Mutating a minibinder against the molybdopterin synthase sulfur carrier subunit

The target is the molybdopterin synthase sulfur carrier subunit, a small protein that delivers sulfur during molybdenum cofactor synthesis. The site is a face of strands with its neighboring loops and the C-terminal tail.

Target sequence: MGPHRSGRRTGRGPSRGVAVTAAAEARRTPDSPVRVSGTVRYWAAAKSAAGRAEEPYLAATLAEALAAVRAAHAGRPELLRVLTVCSFLVDGDPVGGREHAEVPLTEGGTVEVLPPFAGG

Starting binder, a helical protein of 66 residues: QPHIDFITRLLYNPEYQKIKEEKKKEGLSKKEVKKLLRKFLKENNVNPMFIEDLAEFLARVIEKAQ

A model of the two together, with the target as the first chain:
């Protein structure tokens, strides 16, 4: 009694294009962010807390640049505290309430780190 | 944020615009532009702690705009 094989699998093929479309979209985007080089500039109390007027970034987004700053300055609790109350400009544009991970950086760009005027 | 709103408002100030146009027409150096901007900011009662950083920022904005 040989196994009865039906040929019903032959018709579906790899042309179920839905998966290909989704995979193509995923491949060209978030898993390979392009890091760019630029400058972080500290103003006023943030400059004092950082101990320098500026430093380079190598990052794709504001979130990545700020995470690198925090990591590089783990021994500077004053800077880490000041950063929690700073506002940011990216290439002259206010970040406002935008999610930092959604704020792209540019090659040769600048992140301005602005503490509040009152200084607390 | 109040200081961001203040900075934005400065970009529309006629005296700032005049400095921007003068740089373009006269080919002023960044140093010369910053001197004019520091005077402008002082005359507009900007917090002294921010004058140098804001002048540098505004000069860079003008430079990138041409």
């Amino acid at each position: 009694m040989g196994p009865h094989r039906s040929g019903r699998r032959t018709g579906r093929g790899p042309s179920r294009g839905v998966a290909v479309t989704a995979a193509a979209e995923a491949r060209r985007t978030p898993d390979s962010p392009v890091r760019v080089s630029g400058t972080v500039r500290y103003w006023a109390a943030a400059k004092s807390a950082a101990g320098r007027a500026e430093e380079p970034y190598l990052a794709a987004t504001l979130a990545e640049a700020l995470a690198a700053v925090r990591a590089a300055h783990a021994g500077r609790p004053e800077l880490l505290r000041v950063l929690t109350v700073c506002s940011f400009l990216v290439d002259g544009d206010p970040v406002g309430g935008r999610e930092h991970a959604e704020v792209p950086l540019t090659e040769g760009g600048t992140v301005e780190v602005l503490p509040p005027f009152a200084g607390g | 944020q109040p200081h961001i709103d203040f900075i934005t408002r400065l970009l529309y100030n006629p005296e700032y615009q005049k400095i921007k146009e003068e740089k373009k027409k006269e080919g002023l150096s960044k140093k010369e532009v910053k001197k004019l901007l520091r005077k402008f900011l002082k005359e507009n009662n900007v917090n002294p702690m921010f004058i140098e950083d804001l002048a540098e920022f505004l000069a860079r904005v003008i430079e990138k705009a041409q």

The binder meets the site with helices 1 and 4. Their partners include the target's Arg41, Trp43, Ser87, Leu89, Glu112 and Leu114 on the strands, Ala44, Gly92 and Pro94 in loops, and Pro115 and Phe117 in the tail. All structures and binding outcomes here are computed, and none comes from an assay. Each mutant is made from, and compared with, the working design, meaning the best so far. Mutated positions always belong to the binder.

1. I7H and F57L replace Ile7, which rests on the target's Trp43, and Phe57, which contacts Trp43, Leu89, Gly92 and Glu112. The pair leaves a much weaker predicted binder and is dropped. The pose shifts: His7 hydrogen-bonds to the target's Ser87 and Pro115 backbone, while Leu57 loses Leu89 and Gly92. The new bonds may not repay the lost nonpolar packing, though neither mutation can be blamed alone.

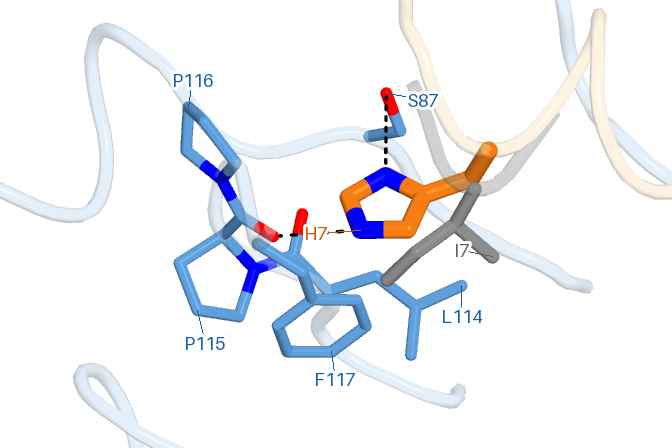
I7H near the target's Ser87 and Leu114 to Phe117, with the old binder laid onto the new pose; the old side chain is gray, the new one orange and target residues blue. The close-ups each come from a single predicted structure, whose polar contacts are dashed; the text counts only contacts that most of the models share.

2. F6K changes Phe6, which grazes the target's Phe117, and F57H changes the ring lying on Trp43 and Leu89. Introduced together, they give a severely compromised predicted affinity and are discarded. No reliable bound arrangement emerges. Adding polar groups beside these nonpolar surfaces is a plausible cause.

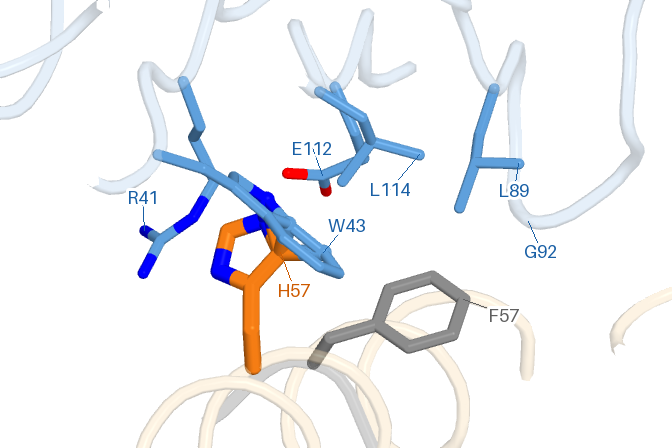
F57H with the target's Trp43, Leu89, Glu112 and Leu114.

3. R60Y replaces Arg60, which forms a salt bridge with the target's Glu112 but lies against the like-charged Arg41. There is reason to expect that it makes binding weaker, so Arg60 stays. Tyr60 hydrogen-bonds to Glu112 and packs on Arg41 and Trp43, but the pose shifts, and the binder's Ile4 leaves the target's Ser87 and Leu89. Losses along helix 1 may outweigh the local gain.

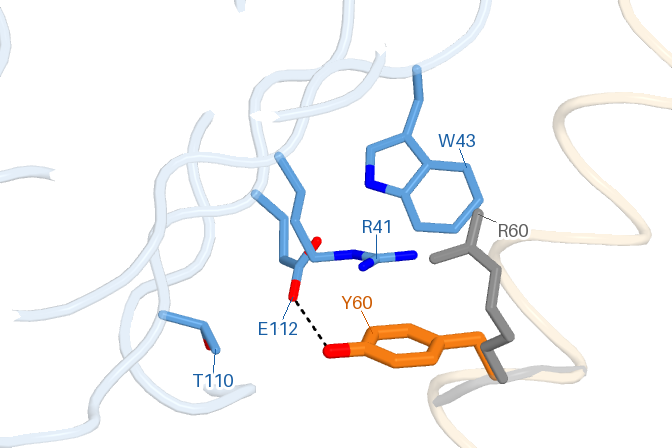
R60Y with the target's Arg41, Trp43 and Glu112, the old binder laid onto the new pose.

4. F6L shrinks the side chain that grazes the target's Phe117. With it, the binder is expected to bind more tightly, and this becomes the working design. Leu6 has no lasting target contact, but the binder's His3 gains a hydrogen bond to the target's Pro115 backbone and packs on Pro116. The smaller residue may let helix 1 settle against the tail.

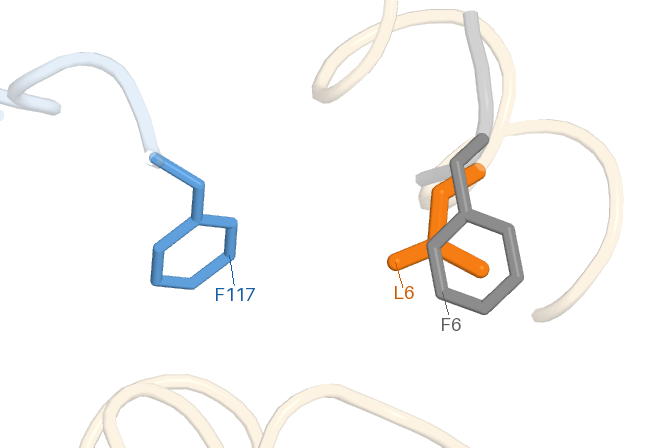
F6L beside the target's Phe117.

5. I4N replaces Ile4, which sits on the target's Leu89 and Pro94, and D5T replaces Asp5, which has no regular partner. By the prediction, the binder may well bind far less avidly, and both are dropped. The model cannot place it with confidence. Ile4's packing may still be needed in this pose, but D5T could also be responsible.

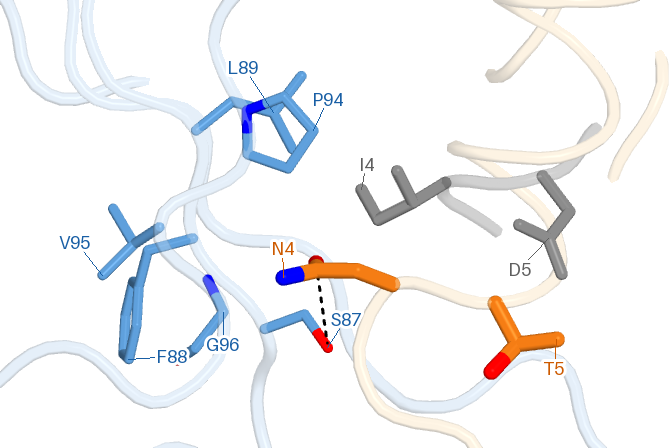
I4N and D5T with the target's Ser87, Leu89, Pro94 and Gly96.

6. P2A and N13H change Pro2 in helix 1 and Asn13 in a loop, neither in steady contact with the target. They leave a far weaker predicted binder and are not kept. No dependable pose is found, which the contacts do not explain.

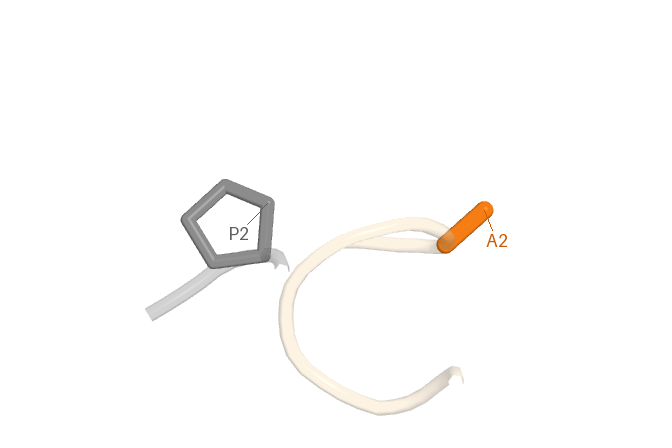
P2A, with the mutant laid onto the earlier design's pose and no target residue near enough to draw.

7. F50H replaces Phe50 in helix 4, which lies among the target's Trp43, Ala44, Pro115 and Phe117. This mutation gives a predicted affinity that is badly compromised, so Phe50 stays. The binder has no convincing placement. Histidine's smaller, more polar ring probably suits this nonpolar patch poorly.

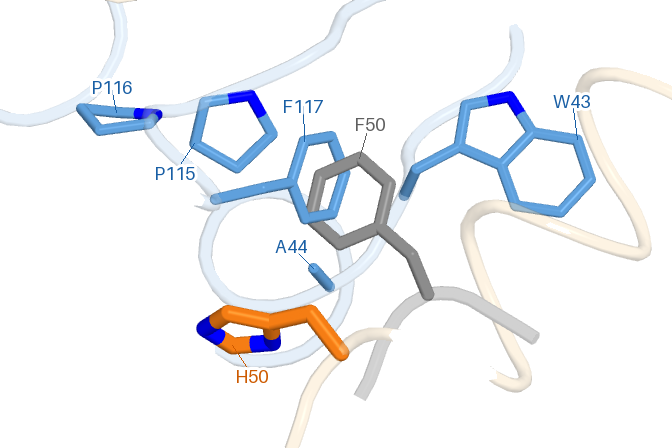
F50H with the target's Trp43, Ala44 and Pro115 to Phe117.

8. H3N changes His3, which contacts the target from Leu114 to Phe117, and V61M changes Val61, which has no steady contact. There is reason to expect stronger binding, and both enter the working design. Asn3 keeps the hydrogen bond to the target's Pro115 backbone, Met61 reaches Gly92, and the binder's Lys64 bonds to the target's Asp91 backbone. A compact amide at the tail and a longer reach from helix 4 could each help.

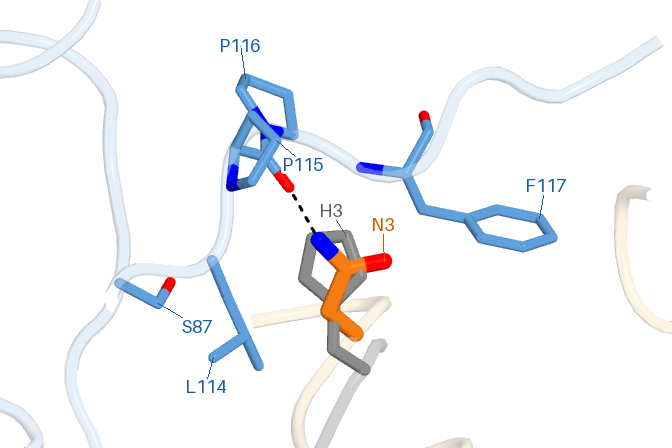
H3N with the target's Ser87 and Leu114 to Phe117.

9. Q1S changes Gln1, which brushes the target's Ser87, while R60Y again replaces the arginine beside Arg41 and Glu112. With both, the binder is expected to bind more tightly, and they are carried forward. Ser1 still only brushes Ser87. Tyr60 hydrogen-bonds to Arg41 and Glu112 and packs on them and Trp43, with the like-charge pairing gone. The pose shifts, bringing the binder's Leu6 onto the target's Ala118 and Ile7 off Trp43. Since R60Y alone fared worse in mutant 3, the difference presumably lies in Q1S or the mutations kept in between.

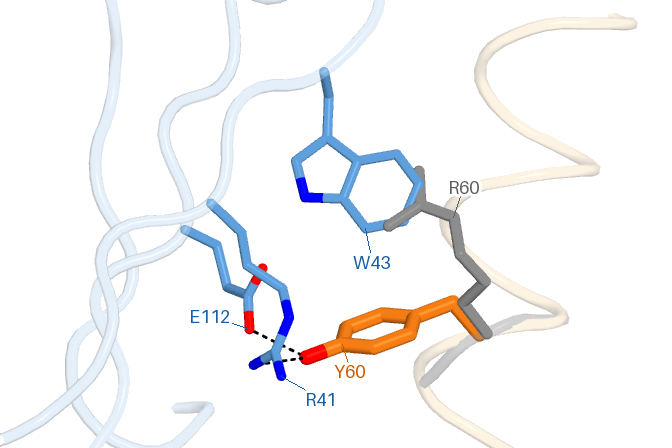
R60Y with the target's Arg41, Trp43 and Glu112, the old binder laid onto the new pose.

10. N3I replaces Asn3, which now hydrogen-bonds to the target's Ser87 and the backbone of Leu114, Pro115 and Phe117. In the model, this binder may well bind much less avidly, and Asn3 is retained. Ile3 merely packs on Phe117. Exposed backbone needs polar partners, and a hydrocarbon side chain cannot supply them, which likely explains the drop.

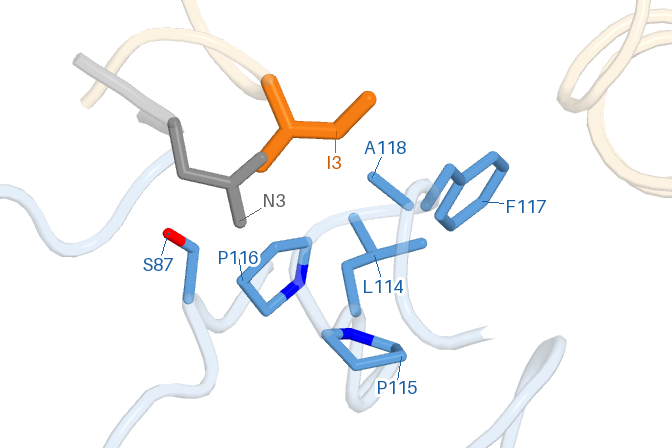
N3I with the target's Ser87 and Leu114 to Ala118.

11. I4D replaces Ile4, which now lies on the target's Ser87, Pro94 and Gly96. It leaves a stronger predicted binder and joins the working design. Asp4 hydrogen-bonds to Ser87 through both side chain and backbone, and still touches Gly96. A carboxylate appears to suit this hydroxyl. The similarly polar asparagine of mutant 5 came with D5T and before the pose changed, so the two are not directly comparable.

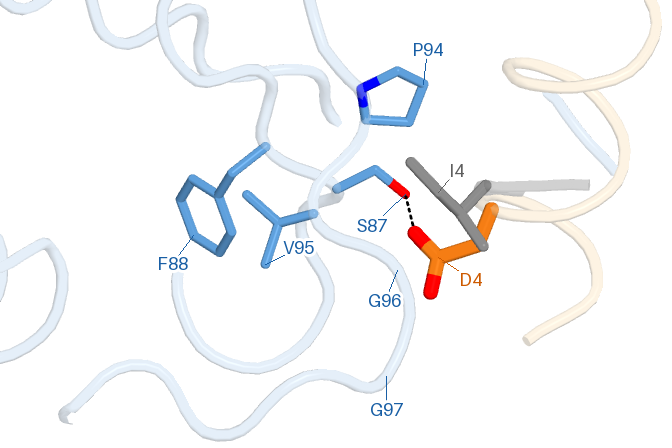
I4D with the target's Ser87, Pro94 and Gly96.

12. T8I changes Thr8, which just reaches the target's Pro94, and D53E lengthens Asp53, which rests on Ala44. Introduced together, they give a roughly conserved predicted affinity, so the working design stands. Ile8 packs on Pro94, while Glu53 bonds to the Ala44 backbone and forms a salt bridge with the target's Lys47. Exposed salt bridges often gain little over contact with water, which may apply here.

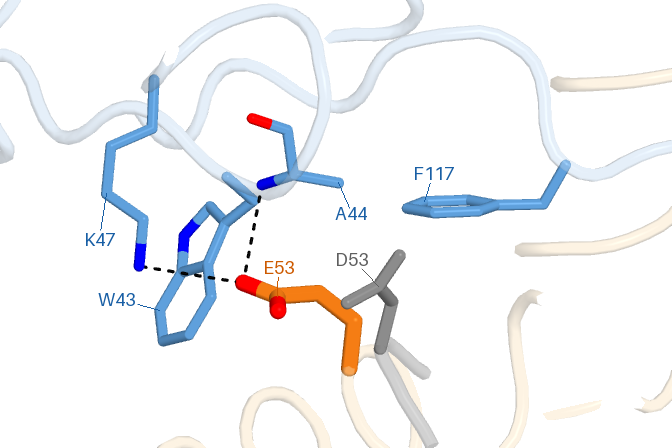
D53E with the target's Trp43, Ala44, Lys47 and Phe117.

13. E56Q changes Glu56, which skims the target's Trp43, and F57Y adds a hydroxyl to Phe57, now on Trp43, Leu89, Glu112 and Leu114. There is reason to expect weaker binding, and neither is kept. Gln56 packs on Trp43, but Tyr57 and the binder's Met61 both lose Leu89. The hydroxyl may fit poorly there, although its effect is not separated from E56Q.

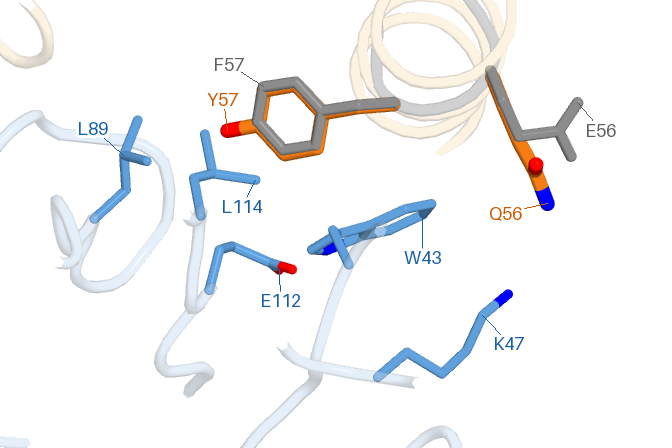
F57Y and E56Q with the target's Trp43, Leu89, Glu112 and Leu114.

14. F57W enlarges the same ring on the target's Trp43, Leu89, Glu112 and Leu114. The binder is expected to bind about as tightly, so Phe57 remains. Trp57 keeps the nonpolar partners but loses Glu112, and the binder's Tyr60 loses its hydrogen bond to that glutamate. Of the replacements at 57, only this one holds Leu89, suggesting that the contact matters.

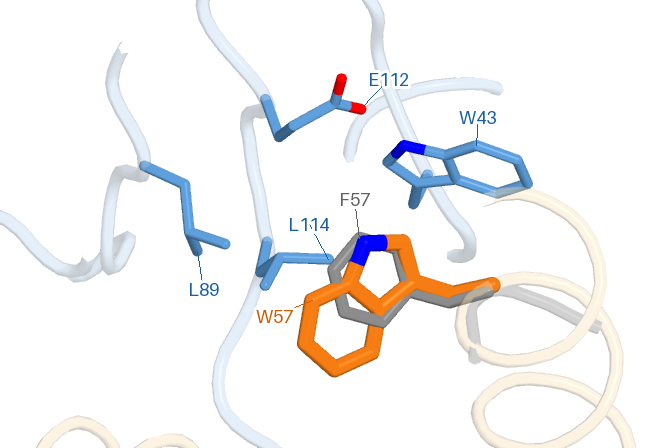
F57W with the target's Trp43, Leu89, Glu112 and Leu114.

15. F50Y adds a hydroxyl to Phe50, which now packs only on the target's Phe117. As modelled, the binder may well bind much as before, and the mutation is not adopted. Tyr50 keeps that packing. Unlike histidine, tyrosine preserves the six-membered ring, which may be what counts.

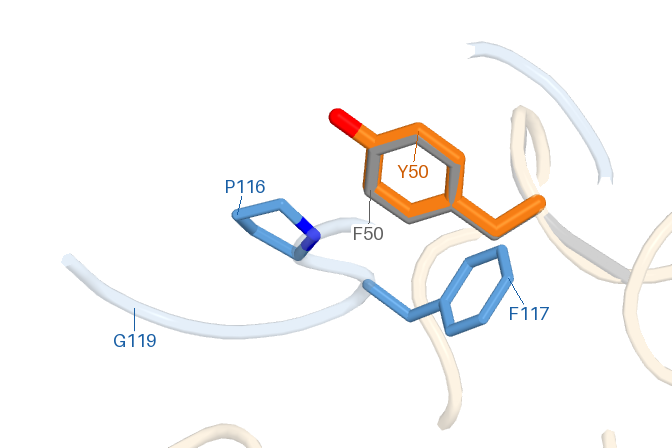
F50Y with the target's Pro116, Phe117 and Gly119.

16. I7T and F50L alter Ile7, on the target's Leu114 and Phe117, and Phe50, also on Phe117. They leave a much weaker predicted binder and are discarded. Leu50 still touches Phe117, Thr7 keeps only Leu114, and the binder's Leu11 leaves the target's Pro94. Thinner packing around Phe117 is a likely cause, with each mutation's share unknown.

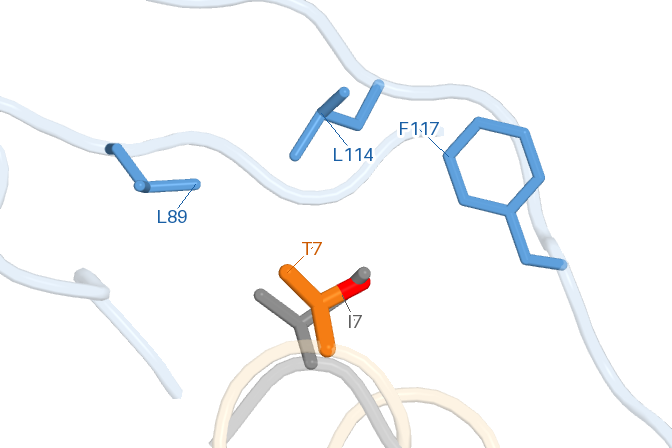
I7T with the target's Leu89, Leu114 and Phe117.

17. M61Q replaces Met61, which lies on the target's Leu89 and Gly92. It gives a predicted affinity that is about conserved, and Met61 stays. Gln61 only skims these residues, and the binder's Tyr60 loses the target's Glu112, which instead forms a salt bridge with the binder's Lys64. The changes may offset each other.

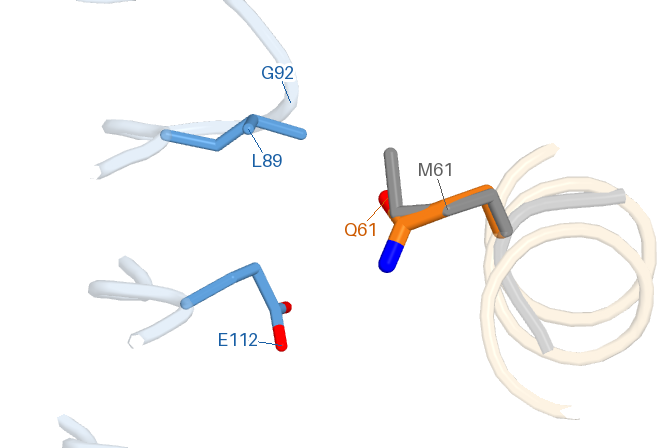
M61Q with the target's Leu89, Gly92 and Glu112.

18. L54R replaces Leu54, which packs on the target's Phe117, and Y60F removes the hydroxyl bonded to Glu112. There is reason to expect far weaker binding, and both are dropped. Arg54 bonds to the target's Pro115 and Pro116 backbone, while the binder's Asn3 loses its Pro115 bond and Phe60 loses Glu112. Arginine may compete with Asn3 and bring charge into a nonpolar patch, but the missing hydroxyl could also matter.

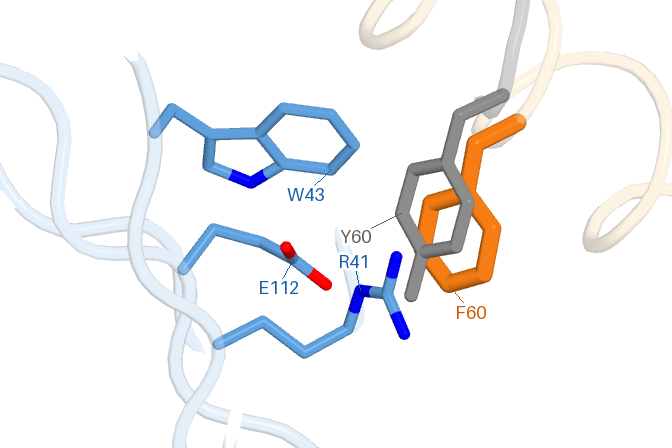
Y60F with the target's Arg41, Trp43 and Glu112.

19. Y12V shrinks Tyr12, which rests on the target's Pro94. The binder is expected to bind about as tightly, so the working design is unchanged. Val12 makes no steady contact, and the binder's Lys64 moves from the target's Thr110 to a salt bridge with Glu112. Tyr12's contact appears dispensable, or is compensated by that bridge.

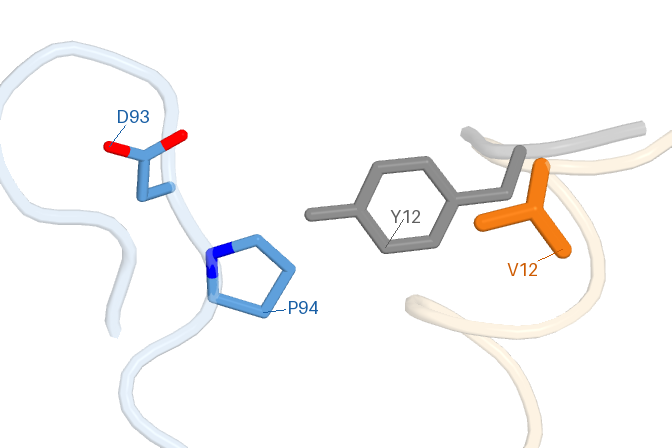
Y12V with the target's Asp93 and Pro94.

The best design overall is mutant 11, carrying Q1S, H3N, I4D, F6L, R60Y and V61M. It has a confidently modelled interface and is predicted to bind far better than the starting binder.

Final sequence: SPNDDLITRLLYNPEYQKIKEEKKKEGLSKKEVKKLLRKFLKENNVNPMFIEDLAEFLAYMIEKAQ

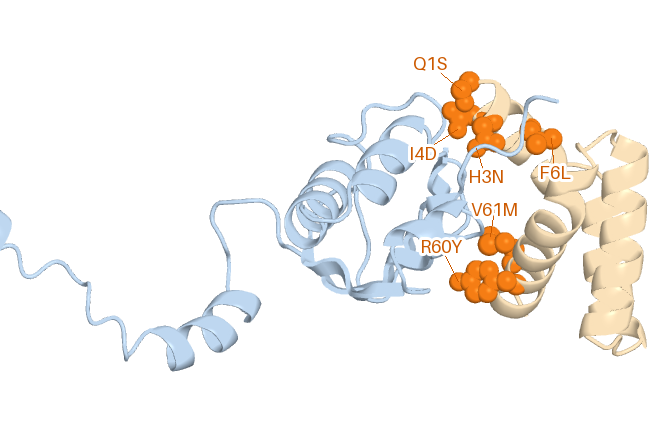
The final complex, with the target pale blue, the binder pale orange and side chains that differ from the start as orange spheres.

The predictions favor a binder with polar anchors at the start of helix 1: asparagine at 3 for the backbone of the target's tail, and aspartate at 4 for Ser87. Beside these, they favor nonpolar cover for the target's Phe117 from the binder's Leu6, Ile7, Leu54 and a phenylalanine or tyrosine at 50. Position 57 does best with phenylalanine or tryptophan spanning the target's Trp43, Leu89 and Leu114. Tyrosine at 60 suits the target's Arg41 and Glu112, but only in the company of other mutations. Positions 12 and 61 are more tolerant.

The predictions argue against isoleucine at 3 and histidine at 50. On the less direct evidence of paired mutations, they also disfavor polar residues at 7, arginine at 54, and smaller or more polar side chains at 57. Added hydrogen bonds and salt bridges bring no assured gain in predicted affinity, especially when they displace existing packing.